Mutating a nanobody against a bacterial FCP1 homology domain-containing protein

The target is a bacterial FCP1 homology domain-containing protein: MNIFFDVDQTLLHSEATEWHLRPGVREVFECLKSMGHTLYIWTASGEMHARRLVDRYDLHDLVSGCFDKDPVTAPLLPDIVVDDDEFLVEKYTGFLVEQYRVPNPSDRELYRALDYIKSGAIQNF

The starting nanobody, numbered sequentially along its chain, is: QLQLVESGGGLVQAGGSMRLSCAASRNISGYLMGWHRQAPGKQRELVAKISLELANYADSVKGRFTISRDNTKNTVYLQMNSLKVEDTAVYYCAARKPNSVPVYWGQGTQVTVSS

Predicted structure:
Amino acid sequence: MNIFFDVDQTLLHSEATEWHLRPGVREVFECLKSMGHTLYIWTASGEMHARRLVDRYDLHDLVSGCFDKDPVTAPLLPDIVVDDDEFLVEKYTGFLVEQYRVPNPSDRELYRALDYIKSGAIQNF
Amino acid sequence: QLQLVESGGGLVQAGGSMRLSCAASRNISGYLMGWHRQAPGKQRELVAKISLELANYADSVKGRFTISRDNTKNTVYLQMNSLKVEDTAVYYCAARKPNSVPVYWGQGTQVTVSS
């Protein structure tokens, strides 16, 4: 399935010029890819912001594309959305994560998203 | 606890049309809603599902069936056109909350398509 991850407050907390990646990004992406999913990153902040995240944290081997959150320009629709925006999760189906507003090494939201996807709840509806 | 009640099933001739309704006991605006069907001796299968704005269909019903929802009435509909004998089944309404695993099911409504 095609899984779309939001950037800001989902994968990343930005503070001034500093970036703080949410715990578990690489591990969760590796697991989802090993299950046969295709991973994408998209953001309202523009395609280049998503690309900078992939470059900064060396995620090229796991991420198949970066897009702007513009349904007119998006080349494909999500099967699953992992996002902090309730409206988008309700619109596309997926998993709603808590906003990542401060660095928190104990944050487990991406692992909860992984567990939900692994449960088959979305695929088996 | 969400309760789902289907209505609108019955007997129809092949080529005919029928509309199913699913009334929910509370607000469904955030729920993923769907219709499944089970023919005798077969496994239950997804027919159509609808999120807030997006609908998806089984290949066997694309172009013939339309799912829709009216959140102000807490109701989901399945418009079935160009019905075939193969569409004969019990049709079930289904609902799931965001981030939840359990699915709520209705009791089903029989649709019988005669040739």

All structures and binding outcomes here come from computation, not from measurement.

What does R96→E do in the binder's CDR3 loop? R96 hydrogen-bonds to the target's Y116 and A121 backbone and rests against target F125. Computed binding goes down sharply, and the variant cannot be placed reliably on the target. A negative charge may be unwelcome beside the nonpolar ring of F125.

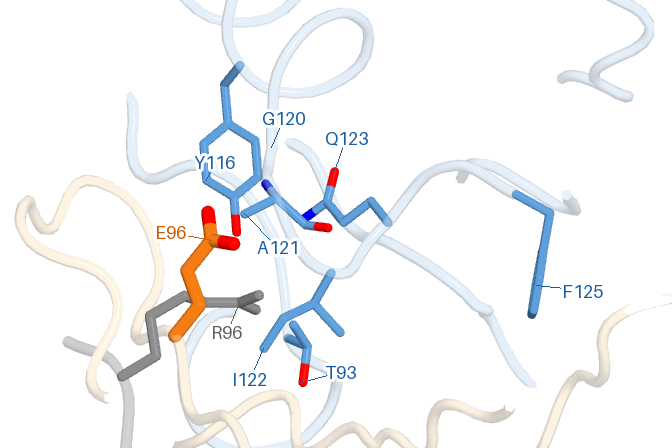
R96→E, with the old side chain in gray, the new one in orange, and target residues including Y116, A121 and F125 in blue. Here and below, any dashes link polar atoms that lie close in one sampled model; the description keeps to bonds found in a majority of the models.

How does E53→D + A95→L compare with the starting design? E53, in CDR2, forms a salt bridge with target K91, while A95, in CDR3, only grazes target F125. The variant is a poorer predicted binder. D53 finds no stable partner, L95 adds no real contact, and binder L52 loses its backbone hydrogen bond to target E90. This suggests that CDR2 shifts, though either mutation could be responsible.

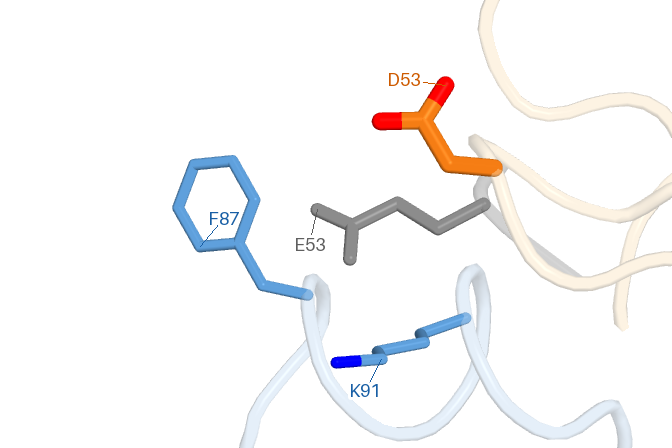
E53→D beside target F87 and K91.

What happens with N99→F? In CDR3, N99 lies against target F95 and L96 and hydrogen-bonds to the L96 backbone. The variant scores far below the starting design and has no dependable bound structure. A phenylalanine side chain cannot make that hydrogen bond, and its ring may be too large for the site.

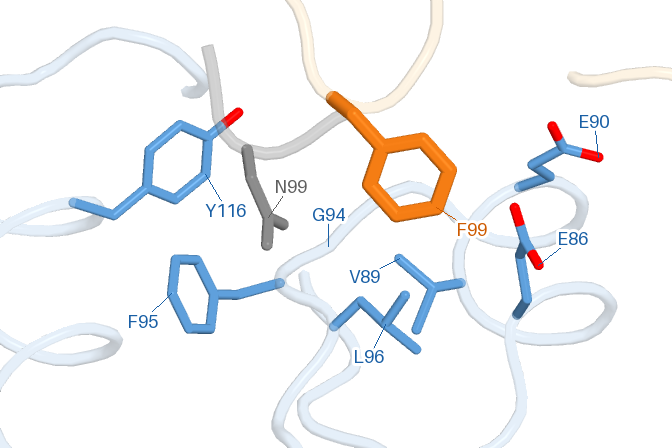
N99→F among target residues including G94, F95 and L96.

What is the effect of V103→F, at a CDR3 valine that sits against target F125? The mutation is predicted to weaken binding greatly. No convincing complex emerges, but crowding is a plausible cause, since binder L32, K49, A94 and R96 already surround the same target ring.

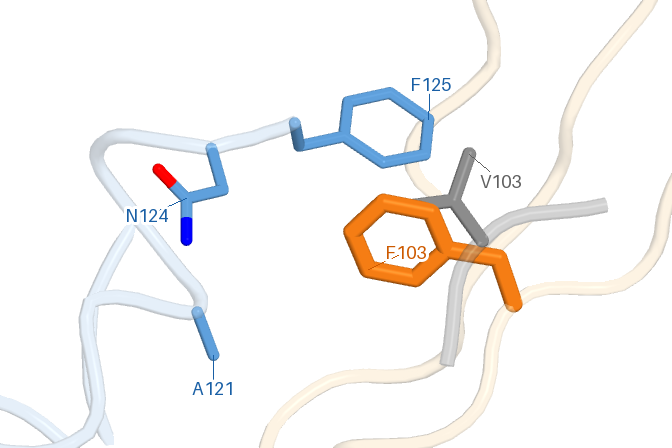
V103→F with target A121, N124 and F125.

How does R96→S + N99→R fare? Binder R96 contacts target Y116, A121 and F125, and binder N99 contacts target F95 and L96. Computed binding goes far down and the bound arrangement is uncertain, so the starting design is kept. Serine offers little nonpolar surface to F125, and arginine may be too long to replace asparagine, but the two effects cannot be separated.

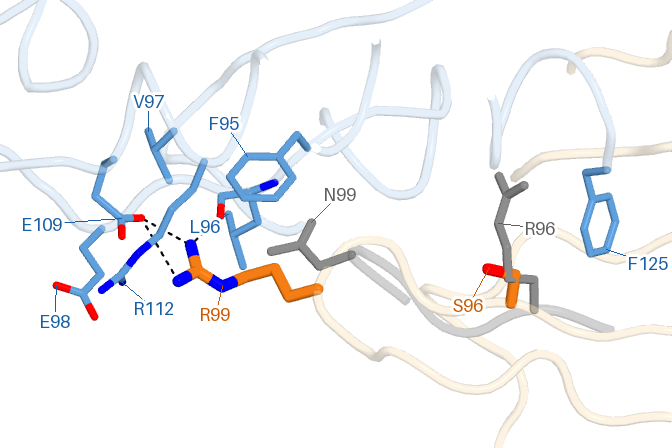
R96→S + N99→R with target residues including F95, L96 and F125.

What comes of S51→T + R96→V? S51, in CDR2, hydrogen-bonds to the backbone of target K91, and R96 has its hydrogen bonds and its contact with target F125. The variant scores above the starting design and becomes the best design so far, with both mutations carried forward. T51 keeps the hydrogen bond and also presses against target K91 and Y92, while V96 retains only the F125 contact.

Nearby, the backbone of binder K97 now hydrogen-bonds to target Y116, binder P98 meets target V89, and binder V101 moves from target A121 to S119. The arginine's hydrogen bonds are thus dispensable here, and nonpolar contact with F125 may be what position 96 chiefly needs. The gain could come from either mutation or both.

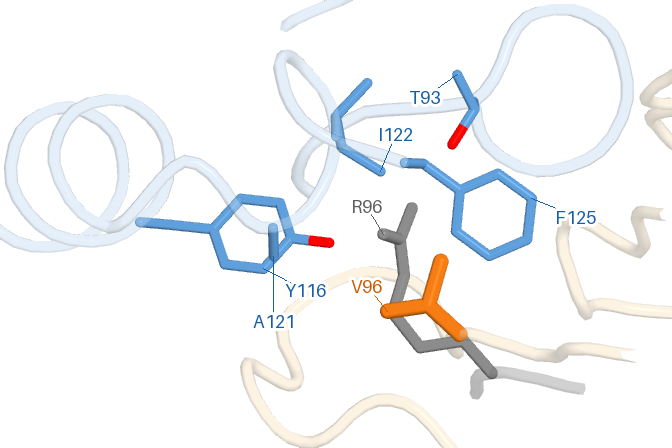
R96→V with target residues including Y116, A121 and F125.

Does S100→R alter the prediction? S100, in CDR3, hydrogen-bonds to target Y116 through its backbone. Computed binding stays about the same, and the mutation is not kept. R100 only brushes target Y116 and A121, which suggests that this side chain contributes little.

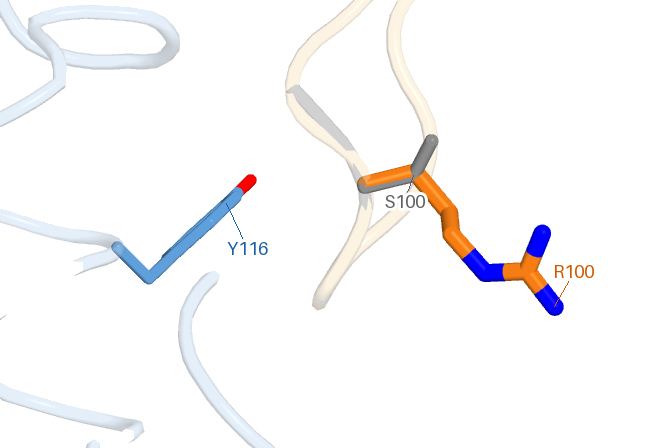
S100→R beside target Y116.

What does N99→F do now that T51 and V96 are in place? N99 still touches target F95 and L96 and hydrogen-bonds to the L96 backbone. The variant is a far poorer predicted binder than the best design so far, with no trustworthy placement on the target. The same result in two backgrounds points to a need for asparagine's small, polar side chain.

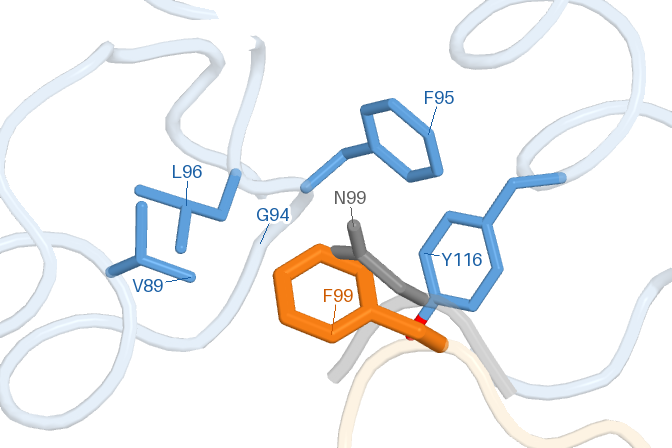
N99→F with target residues including F95, L96 and Y116.

How does the design respond to L54→P, at a CDR2 leucine that leans on target Y92? Computed binding goes down. P54 makes only glancing contact with target K91 and Y92. Binder L52 loses its packing and backbone hydrogen bond with target E90 and settles against K91, while binder N99 gains a backbone hydrogen bond to target G94. Proline probably both offers Y92 less surface and constrains the loop.

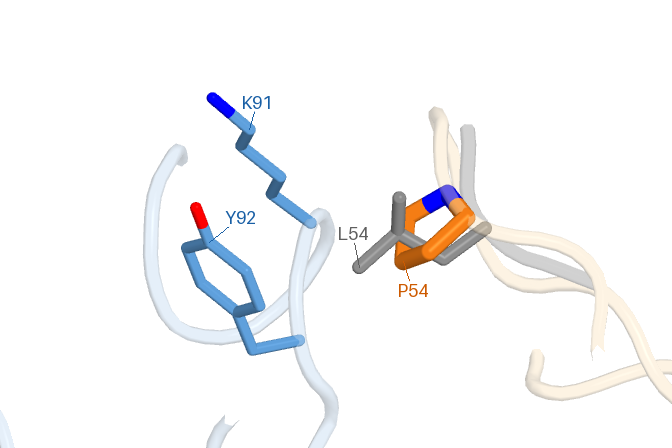
L54→P beside target K91 and Y92.

What about E53→S + L54→E? E53 lies along target K91 and forms a salt bridge with it, and L54 contacts target Y92. The pair is predicted to weaken binding. S53 still touches K91 but has no charge to pair with it, and E54 contacts target L77 instead of Y92. Binder T51 loses its packing with K91, and binder L52 its hydrogen bond to target E90, although binder N99 gains one to target G94. Giving up both the charge pair and the hydrophobic contact likely explains the drop.

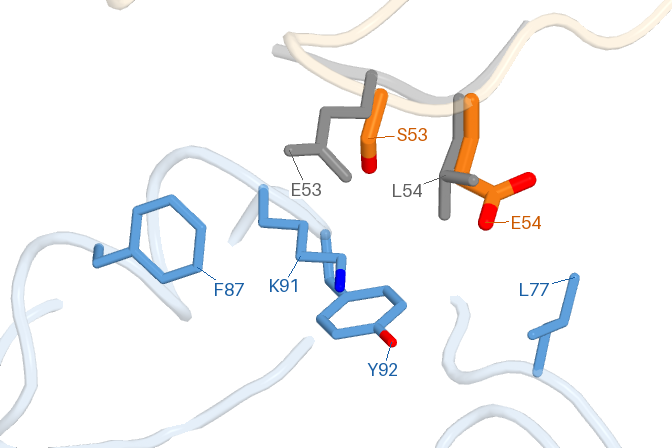
E53→S + L54→E with target L77, F87, K91 and Y92.

Where does L54→I + V101→P land? L54 rests on target Y92, and V101, in CDR3, on target S119. Computed binding goes up, and both mutations join the best design so far. I54 reaches target K91 as well as Y92, and P101 reaches target Y116 as well as S119, though binder S100 loses its backbone hydrogen bond to Y116. Broader packing at either site, or a stiffer CDR3, could account for the gain.

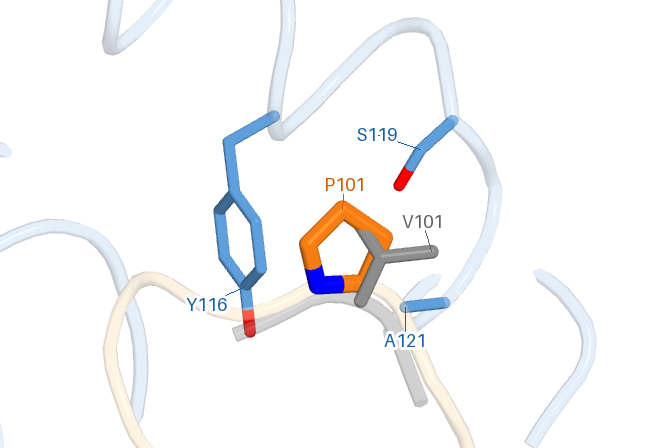
V101→P with target Y116, S119 and A121.

What follows from A95→G + S100→T? A95 scarcely meets target F125, and S100 now only skims target Y116. The variant scores about level with the best design so far and is not adopted. Both new residues remain marginal contacts, so neither position seems to carry much of the interface.

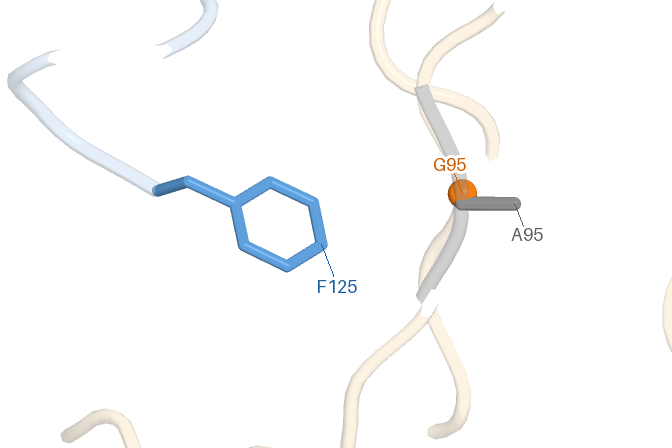
A95→G beside target F125.

What does E53→D do on its own, at the salt bridge with target K91? It is predicted to strengthen binding, and D53 is carried forward. The salt bridge persists, and binder L52 shifts its packing from target E90 to K91. The shorter acid may suit the loop as it now sits. The earlier drop with E53→D + A95→L could therefore reflect L95 or the different surrounding residues.

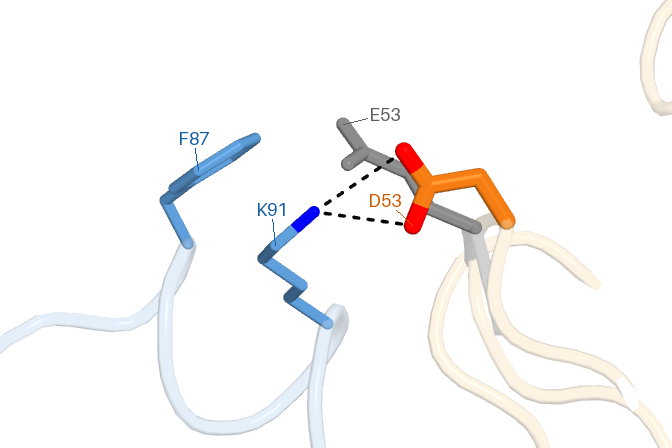
E53→D with target F87 and K91.

How does I54→L + N99→M turn out? I54 touches target K91 and Y92, while N99 touches target F95 and L96 and hydrogen-bonds to the L96 backbone. The variant scores far below the best design so far and yields no reliable complex. Leucine served at position 54 in earlier designs, so suspicion falls mainly on methionine, which lacks asparagine's hydrogen-bonding amide.

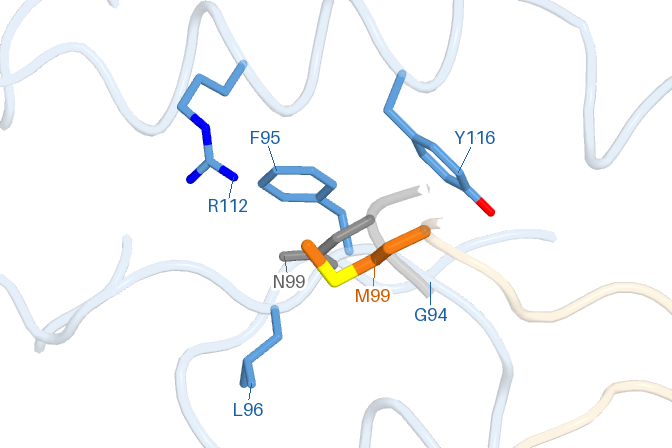
N99→M among target residues including G94, F95 and L96.

What is the result of D53→K + S100→L? D53 pairs with the charge of target K91, and S100 makes slight contact with target Y116. Computed binding goes down steeply. K53 has no lasting contact, and L100 stays peripheral. Binder L46, L52 and P101 lose their packing with target F125, K91 and S119, respectively. Since position 100 has tolerated other mutations, repulsion between K53 and target K91 is the likelier cause.

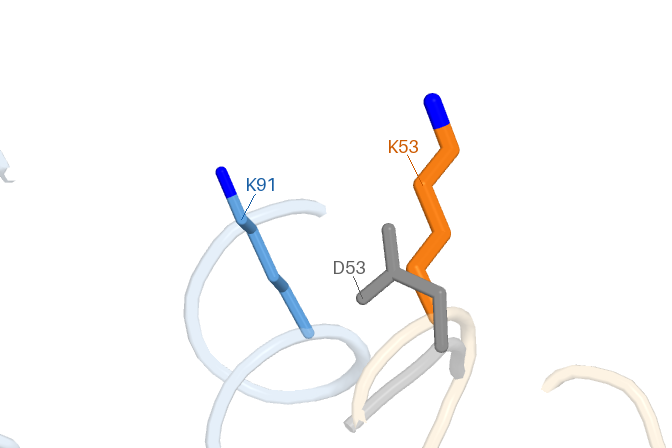
D53→K beside target K91.

How does L32→F + K49→L affect the design? L32, in CDR1, and K49, in CDR2, both flank target F125. The variant is a much poorer predicted binder, and its position on the target is unresolved. A larger ring and a branched chain may distort the pocket around F125, though neither mutation is tested alone.

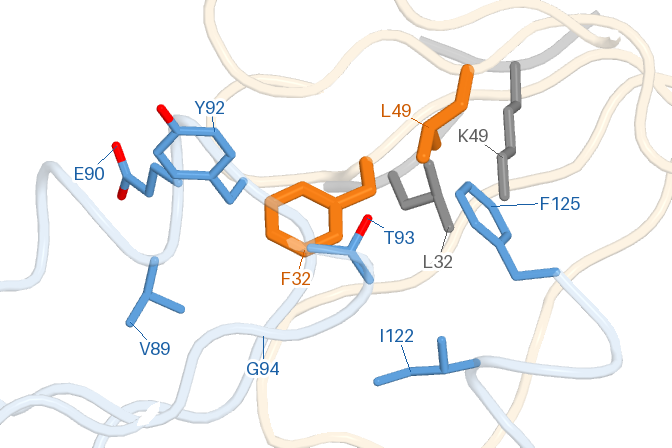
L32→F + K49→L with target residues including Y92, T93 and F125.

What does G34→P do, at a CDR1 glycine that only just reaches target F125? It is predicted to weaken binding severely, leaving no credible bound structure. So faint a contact does not explain the result. Proline may disrupt the binder's own strand, because it restricts the backbone and removes a hydrogen-bond donor.

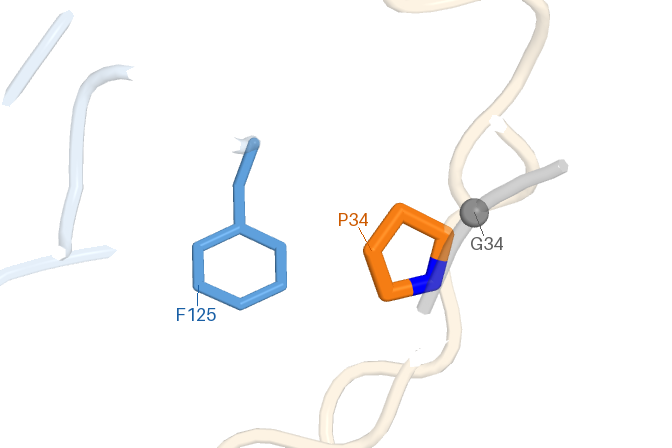
G34→P beside target F125.

What happens with G34→W + D53→Y? G34 lies at the edge of contact with target F125, and D53 forms the salt bridge with target K91. The variant scores far below the best design so far. W34 contacts target A121 and I122. Y53 touches and hydrogen-bonds to K91 without a charge pair, and binder T51 loses its packing there. Target F125 leaves binder L32 and H36 for binder N56 and A58. Tryptophan may push F125 out of its pocket, and the lost salt bridge may add to the cost.

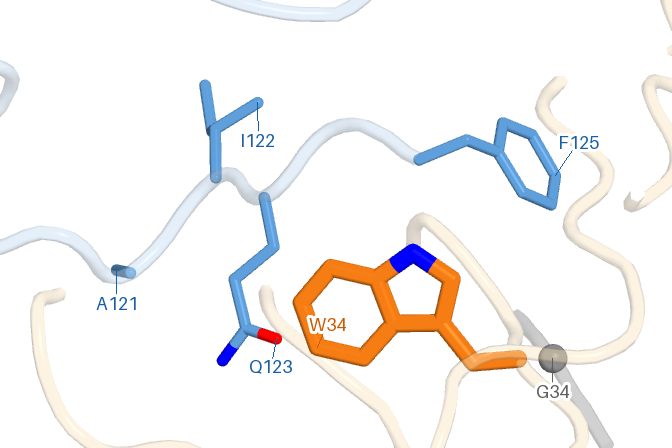
G34→W with target A121, I122, Q123 and F125.

The best design overall carries S51→T + E53→D + L54→I + R96→V + V101→P. It is a far better predicted binder than the starting design, and its interface is modelled with confidence.

Its sequence is: QLQLVESGGGLVQAGGSMRLSCAASRNISGYLMGWHRQAPGKQRELVAKITLDIANYADSVKGRFTISRDNTKNTVYLQMNSLKVEDTAVYYCAAVKPNSPPVYWGQGTQVTVSS

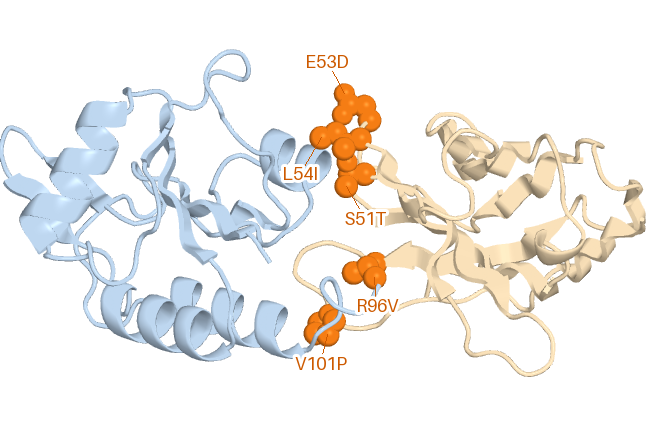
The final complex, with the target in pale blue, the binder in pale orange, and side chains that differ from the start as orange spheres.

The predictions favor a binder that encloses target F125 in a close-fitting, largely nonpolar pocket, formed here by L32, H36, L46, K49, A94, V96 and V103. Valine suits positions 96 and 103, and glycine is best retained at 34. Variants with an aromatic residue at 32, 34 or 103, proline at 34, or glutamate or serine at 96 all fare much worse.

Along the target helix bearing E90, K91 and Y92, the predictions favor a backbone hydrogen bond from binder L52, a small hydroxyl-bearing residue at 51, an acid at 53 (aspartate in the final setting) and a branched hydrophobic residue at 54. They argue against removing or reversing the charge at 53, and against proline or glutamate at 54.

In CDR3, they favor keeping N99 for its hydrogen bond to the target's L96 backbone, since every variant with a larger replacement scores far lower. Proline fits at binder position 101, against target Y116 and S119, while position 100 appears to leave room for choice.